User: The target is a DUF4333 domain-containing protein from Streptomyces.

Target sequence: MPKSFSSLASWSLAAAAAAALLVGCSSEAKLAKDEVANSVAEKLAAQTGQPKPDVTCPEDLAGKVGTSLRCKLTATDGTSFGVTVKVTSVEGSTIHYDIKVDETAS

Starting antibody Fv, numbered sequentially along each chain: VH: QVQLVQSGAEVKKPGASVKVSCKASGYNFTFYYMHWVRQAPGQGLEWMGRIRFQSGDTKYAPRLQDRVTMTRDTSTSTVYMELSSLRSEDTAVYYCARAGWTGIDYWGQGTTVTVSS VL: DVVMTQSPLSLPVTLGQPASISCKSSQSLVTDTGKNLLNWFQQRPGQSPRRLIYWASNRDSGVPDRFSGSGSGTDFTLKISRVEAEDVGVYYCMQERHYPHTFGQGTRLEIK

Expert: All structures and binding effects here are computed predictions, not measurements.

User: Heavy Phe31 rests on target Phe81 and Val101, light Tyr54 on target Pro51, and light Tyr99 hydrogen-bonds to target Asp77. Would I regret ordering heavy F31M with light Y54P and Y99F?

Expert: Probably; predicted binding gets far worse, with no reliable pose. Phenylalanine lacks the hydroxyl that bonds to target Asp77, and proline may distort the light framework, but the mutations' effects can't be separated.

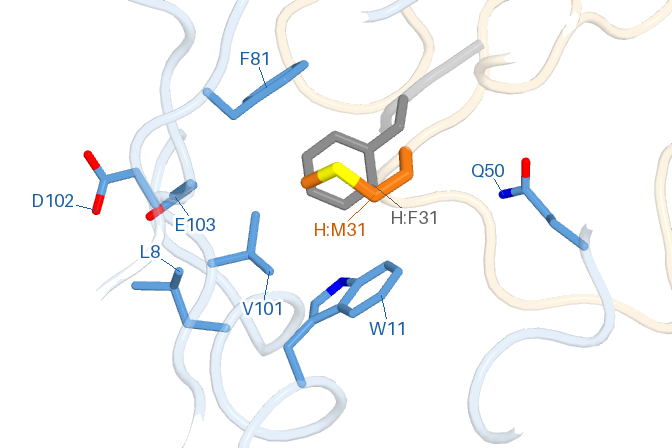
Heavy F31M near target Phe81 and Val101, with the old side chain gray, the new one orange and target residues blue. The close-ups each come from a single predicted structure, whose polar contacts are dashed; the text goes by what most predictions agree on, which may be fewer bonds.

User: Heavy Tyr33 hydrogen-bonds to target Thr79, and heavy Arg52 to the target's Glu103 backbone. Heavy Trp101, in CDR-H3, sits among target Leu44, Thr48, Gln50, Pro53 and Leu73. True or false: heavy Y33K, R52H and W101V would favor binding.

Expert: False; they are predicted to strongly disfavor it. No dependable complex emerges. Valine may be too small for tryptophan's largely hydrophobic pocket, though the other mutations could contribute.

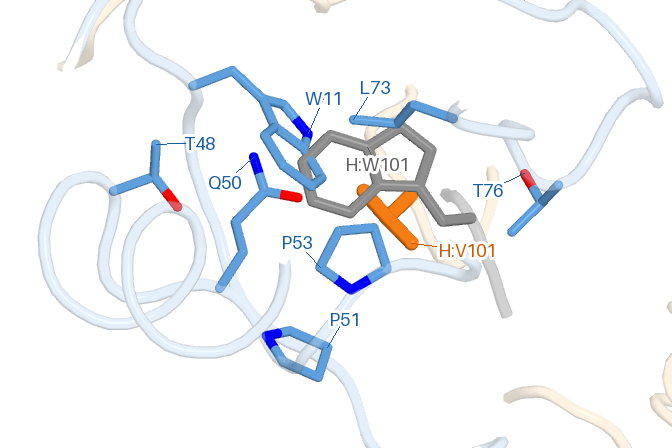
Heavy W101V beside target Thr48, Pro53 and Leu73.

User: Does heavy F31Y, at the CDR-H1 ring touching target Phe81 and Val101, make the association less stable?

Expert: No, modelled stability is about the same. Tyrosine keeps both contacts and hydrogen-bonds to the target's Val101 backbone, perhaps just repaying the cost of taking its hydroxyl out of water. The starting design remains the current lead.

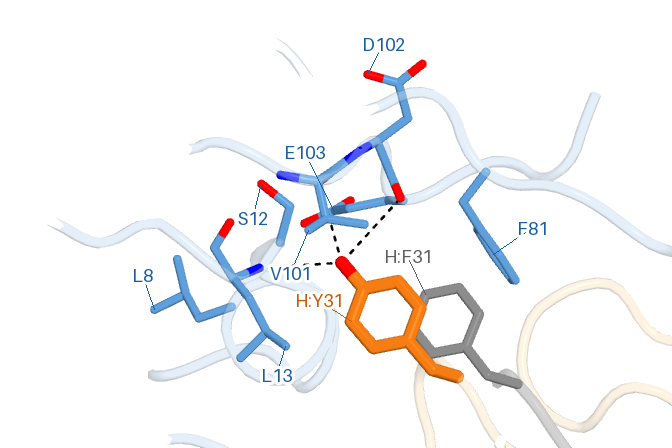
Heavy F31Y beside target Phe81 and Val101.

User: Heavy Arg52 contacts target Phe81 and Glu103, while heavy Gly100 and light Trp55 graze the target around Thr76. Would you expect heavy R52I and G100S with light W55Y to loosen the binder's hold?

Expert: Yes, the predicted hold loosens greatly. With no trustworthy pose, contacts can't explain why, though serine might restrict a loop shape that glycine allows.

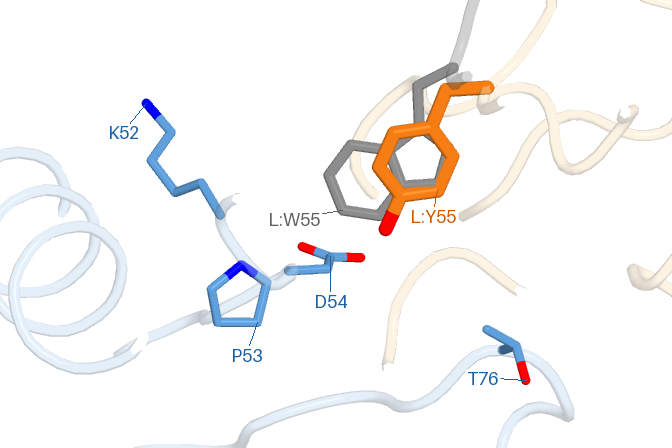
Light W55Y near target Lys52, Pro53, Asp54 and Thr76.

User: Evaluate the effect on affinity of heavy R52H and W101M with light Y99H. The old residues meet target Glu103, the Leu44 pocket and Asp77, respectively.

Expert: Predicted affinity decreases sharply, and the binder's placement is uncertain. Flexible methionine may be a poor substitute for a flat ring, but two hydrogen-bonding side chains change with it.

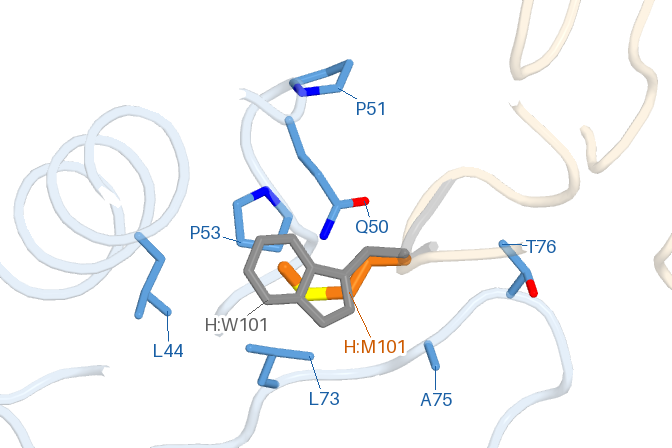
Heavy W101M, laid onto the earlier pose, near target Leu44, Pro53 and Leu73.

User: Heavy Tyr33 bonds to target Thr79, heavy Gln54 to the target's Glu103 backbone, and heavy Trp101 fills the pocket. Is binding better after heavy Y33A, Q54H and W101H, or not?

Expert: Not. It's predicted to be far worse, without a credible pose. Alanine removes a ring, and histidine may be too small and polar for the pocket.

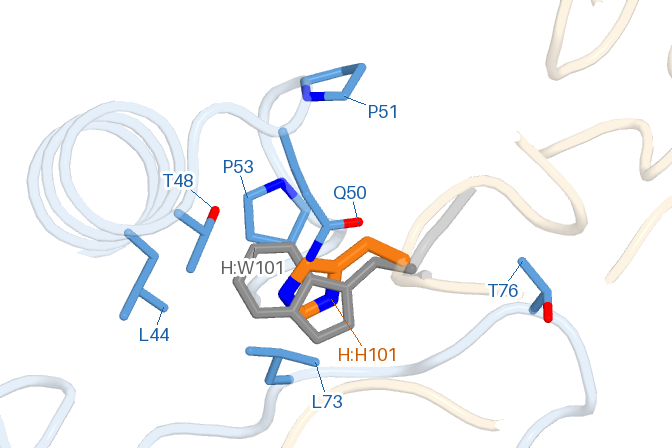
Heavy W101H, laid onto the earlier pose, near target Leu44, Thr48 and Leu73.

User: Would I regret ordering heavy W101F alone, changing the ring between target Leu44, Pro53 and Leu73?

Expert: No, it improves predicted binding and becomes the current lead. Phenylalanine keeps the pocket contacts and the bond from its backbone to target Gln50. Heavy Phe31 shifts from target Phe81 toward Leu44 and Thr48, and light His101 meets target Asp77, although heavy Tyr33 loses its bond to target Thr79. The smaller ring may let the surrounding loops settle better.

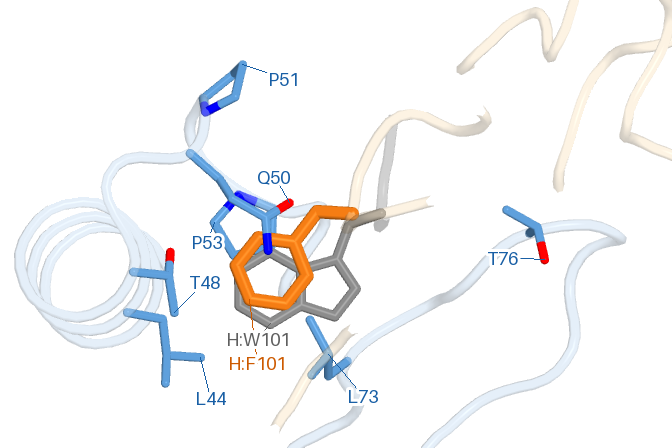
Heavy W101F among target Leu44, Thr48, Gln50, Pro53 and Leu73.

User: Heavy Phe31 now touches target Leu44, Thr48 and Val101. Heavy Tyr32 hydrogen-bonds to target Gln50, and light Thr33 to target Asp54. True or false: heavy F31I and Y32F with light T33N would favor binding over the current lead.

Expert: False; modelled binding is much worse. Heavy Ile31 only brushes target Thr48, and the other two residues stay against their partners but lose the hydrogen bonds. A new bond from heavy Asp105 to target Gln50 apparently can't compensate.

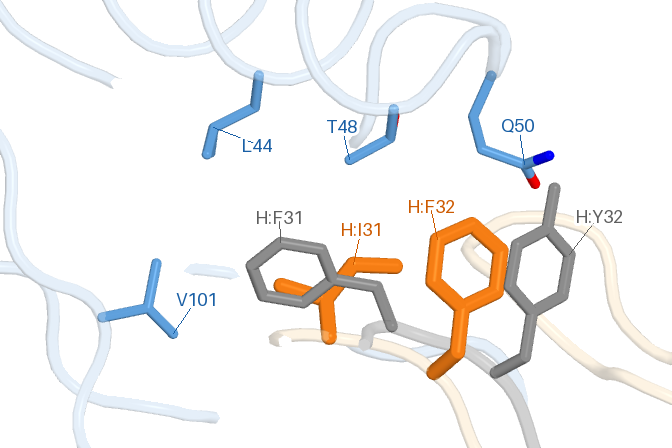
Heavy F31I and Y32F near target Leu44, Thr48, Gln50 and Val101.

User: Heavy Thr102 lies against target Pro51, light Leu37 against target Thr76, and light Tyr99 bonds to target Asp77. Does heavy T102V with light L37H and Y99R make the association less stable?

Expert: No, the predicted association becomes more stable, and all three join the current lead. Light Arg99, in CDR-L3, forms a salt bridge with target Asp77 and bonds to its backbone. Light His37 adds a hydrogen bond to the target's Thr76 backbone, while heavy Val102 stays on target Pro51. Better polar pairing with this acidic loop is a plausible reason, though no mutation is isolated.

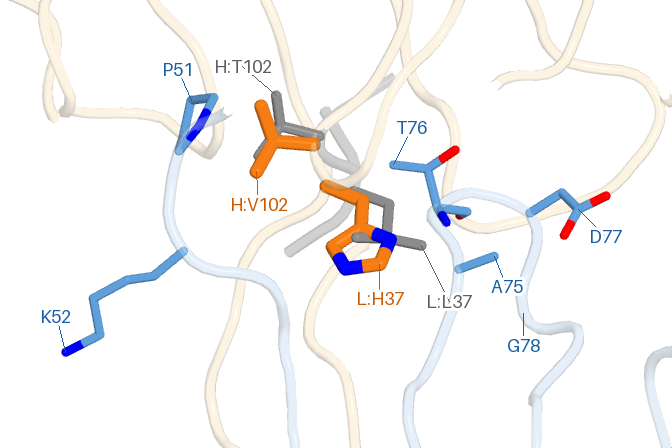
Heavy T102V and light L37H near target Pro51, Thr76 and Asp77.

User: Heavy Phe101 fills the pocket, heavy Gly103 skims target Thr76, and light Thr31 skims target Asp54. Would you expect heavy F101I and G103Q with light T31I to loosen the hold?

Expert: Yes, it is expected to loosen severely, and no pose is convincing. Branched isoleucine may fit worse than a ring, or glutamine may crowd the loop.

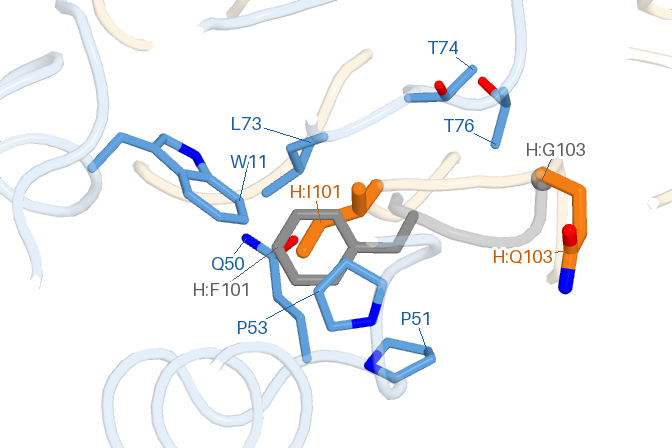
Heavy F101I and G103Q near target Pro53, Leu73 and Thr76.

User: Heavy Thr30 touches target Trp11, and heavy Gly100 and Gly103 just reach target Thr76. Evaluate the effect of heavy T30N, G100R and G103N on affinity.

Expert: Computed affinity decreases steeply, leaving no reliable contacts to inspect. The CDR-H3 glycines may provide clearance or backbone flexibility that larger residues take away.

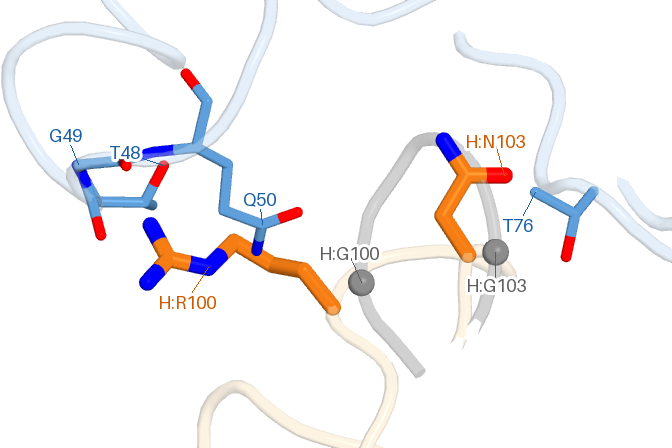
Heavy G100R and G103N, laid onto the earlier pose, near target Gln50 and Thr76.

User: Light Glu96 rests against target Thr76. Is binding better after light E96M, or not?

Expert: Not better; it's essentially unchanged in the prediction, so the mutation isn't kept. Methionine makes the same contact, suggesting that the charge is dispensable here.

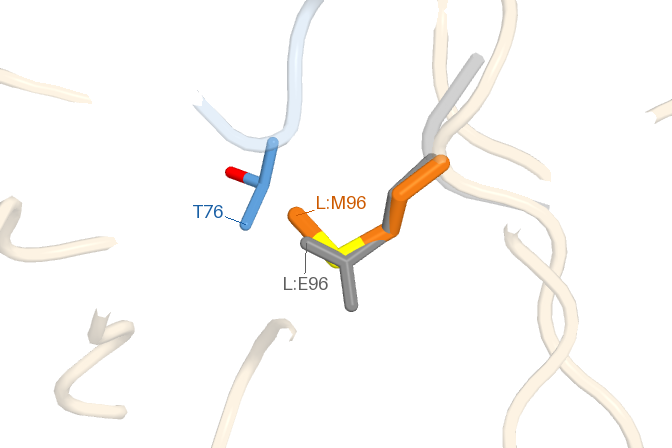
Light E96M beside target Thr76.

User: Heavy Arg52, in CDR-H2, leans on target Phe81 and bonds to the target's Glu103 backbone. Would I regret ordering heavy R52I alone?

Expert: Not really; predicted binding is about the same, and the current lead stays. Isoleucine only grazes target Thr79 and Phe81. New contacts may offset that: heavy Tyr33 reaches target Ala75, and the heavy Val102 backbone bonds to target Thr76.

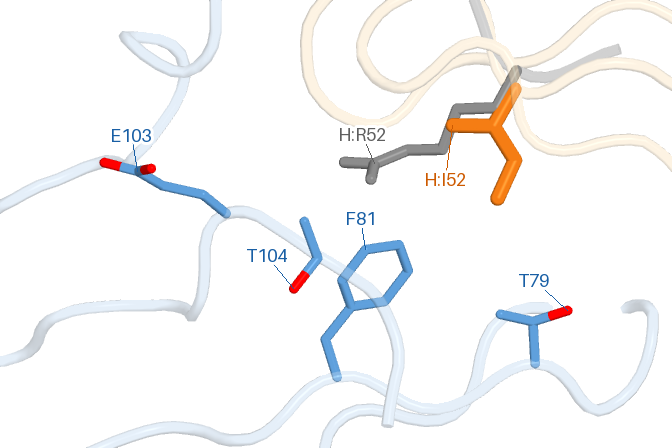
Heavy R52I near target Thr79, Phe81 and Glu103.

User: In the current lead, heavy Phe31 touches target Thr48 and Val101, heavy Tyr33 again bonds to target Thr79, and heavy Arg52 meets target Phe81 and Glu103. True or false: heavy F31L, Y33F and R52I would favor binding.

Expert: True, as predicted, and this design becomes the current lead. Heavy Leu31 nestles against target Leu73 and Val101. Heavy Phe33 trades its hydrogen bond for packing across target Ala75, Asp77, Thr79 and Phe81, while heavy Arg50 takes over bonding to that threonine. Light Trp55 and the heavy Phe101 backbone gain bonds to target Thr76. Heavy Ile52 makes little contact and is neutral alone, so the gain probably comes from the other two mutations or the combination.

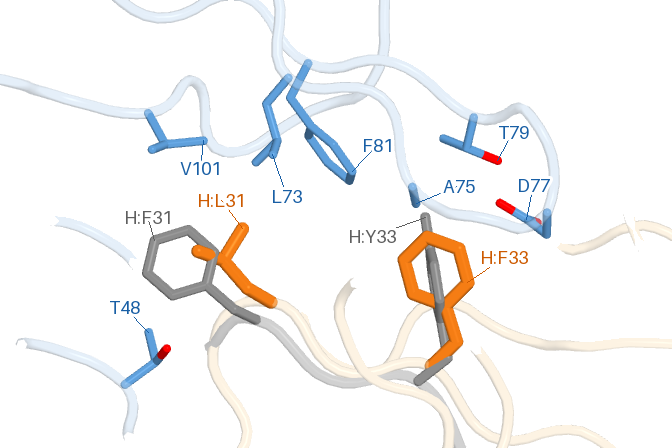
Heavy F31L and Y33F near target Leu73, Ala75, Phe81 and Val101.

User: Heavy Leu31 and Phe101 both touch target Leu73, while heavy Gln54 hardly reaches target Glu103. Do heavy L31S, Q54K and F101N make the association less stable?

Expert: Yes, the modelled association becomes less stable. Heavy Asn101 keeps backbone hydrogen bonds but loses target Leu44, Thr48 and Leu73, and heavy Ser31 makes only glancing contacts. Heavy Lys54 reaches target Ser7 and Ala9, which apparently doesn't repay the lost hydrophobic packing.

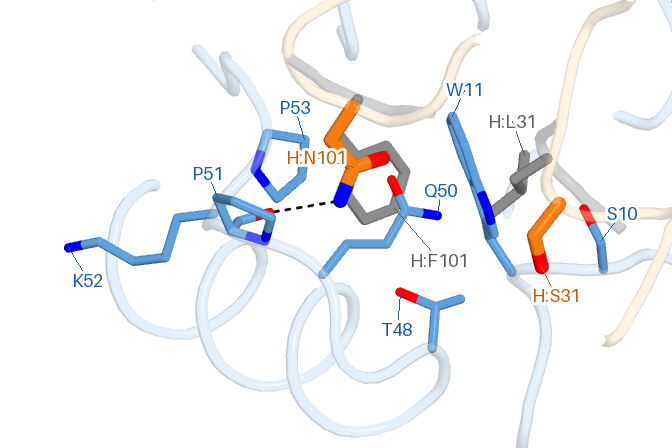
Heavy F101N and L31S near target Thr48, Gln50 and Pro53, with the old binder laid onto the new pose.

User: Heavy Tyr32 rests on target Gln50, heavy Ser55 brushes target Glu103, and light Tyr54 covers target Pro51. Would you expect heavy Y32F and S55E with light Y54F to loosen the hold?

Expert: No, the predicted hold is about unchanged, and none is carried forward. Heavy Phe32 moves to target Thr48, heavy Glu55 reaches target Thr104 and Ala105, and light Phe54 keeps target Pro51. Heavy Phe101 slips off target Leu44, so gains and losses may cancel.

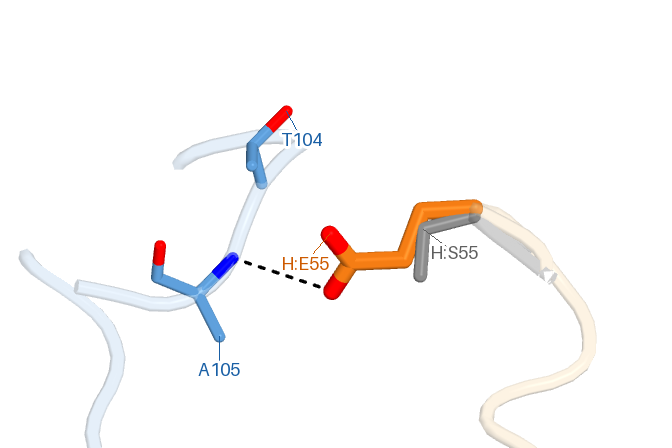
Heavy S55E near target Thr104 and Ala105, with the old binder laid onto the new pose.

User: Heavy Phe101 occupies the pocket, light Glu96 touches target Thr76, and light Arg99 pairs with target Asp77. Evaluate the effect of heavy F101W with light E96D and R99Y on affinity.

Expert: Predicted affinity decreases greatly. Tryptophan keeps the pocket contacts and aspartate still touches target Thr76. Tyrosine hydrogen-bonds to target Asp77, but that residue loses its salt bridge and its contact with light His101. Those losses may add to the pocket's apparent preference for phenylalanine.

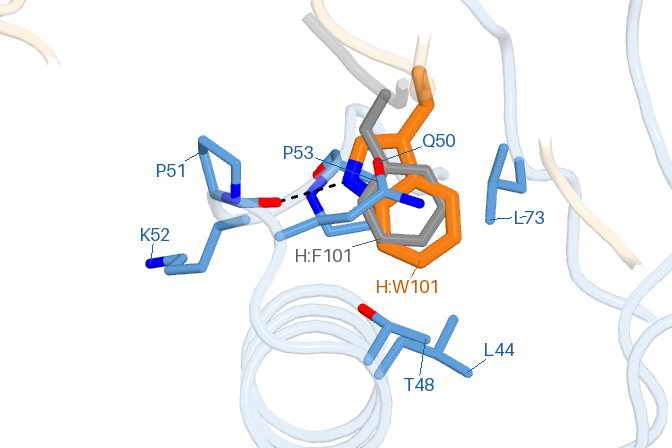
Heavy F101W among target Leu44, Thr48, Pro53 and Leu73.

User: Which design is best overall?

Expert: The one carrying heavy F31L, Y33F, R52I, W101F and T102V with light L37H and Y99R. It is predicted to bind far better than the start, with a confidently modelled interface.

Its sequence: VH: QVQLVQSGAEVKKPGASVKVSCKASGYNFTLYFMHWVRQAPGQGLEWMGRIIFQSGDTKYAPRLQDRVTMTRDTSTSTVYMELSSLRSEDTAVYYCARAGFVGIDYWGQGTTVTVSS VL: DVVMTQSPLSLPVTLGQPASISCKSSQSLVTDTGKNHLNWFQQRPGQSPRRLIYWASNRDSGVPDRFSGSGSGTDFTLKISRVEAEDVGVYYCMQERHRPHTFGQGTRLEIK

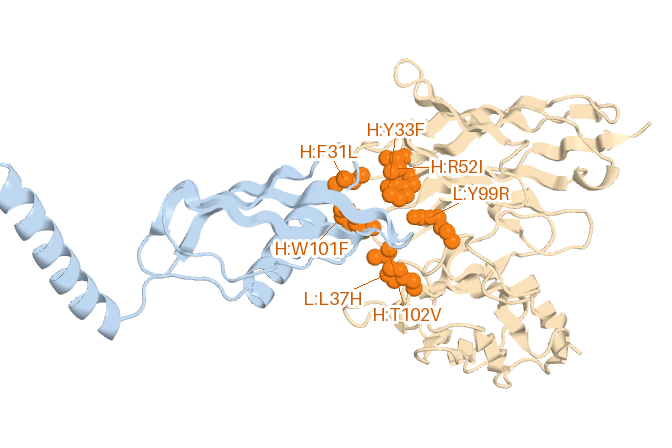
The final complex, with the target pale blue, the binder pale orange and side chains that differ from the start as orange spheres.

User: What does this target want from a binder?

Expert: The predictions favor a hydrophobic ring at heavy 101, against target Leu44, Pro53 and Leu73. Phenylalanine beats tryptophan there, the only gain traced to a single mutation. In combinations, they favor nonpolar side chains nearby: heavy Leu31 on target Leu73 and Val101, heavy Phe33 on target Ala75 and Phe81, and heavy Val102 on target Pro51.

Target Asp77 appears to suit positive partners, heavy Arg50 and light Arg99, while target Thr76 suits hydrogen bonds from light His37, light Trp55 and the CDR-H3 backbone. Heavy 52 and light 96 can lose their charges with little predicted effect.

On the evidence of combined mutations, the predictions advise against polar or non-aromatic residues at heavy 101, replacing heavy Gly100 or Gly103, and giving up light Arg99's salt bridge to target Asp77.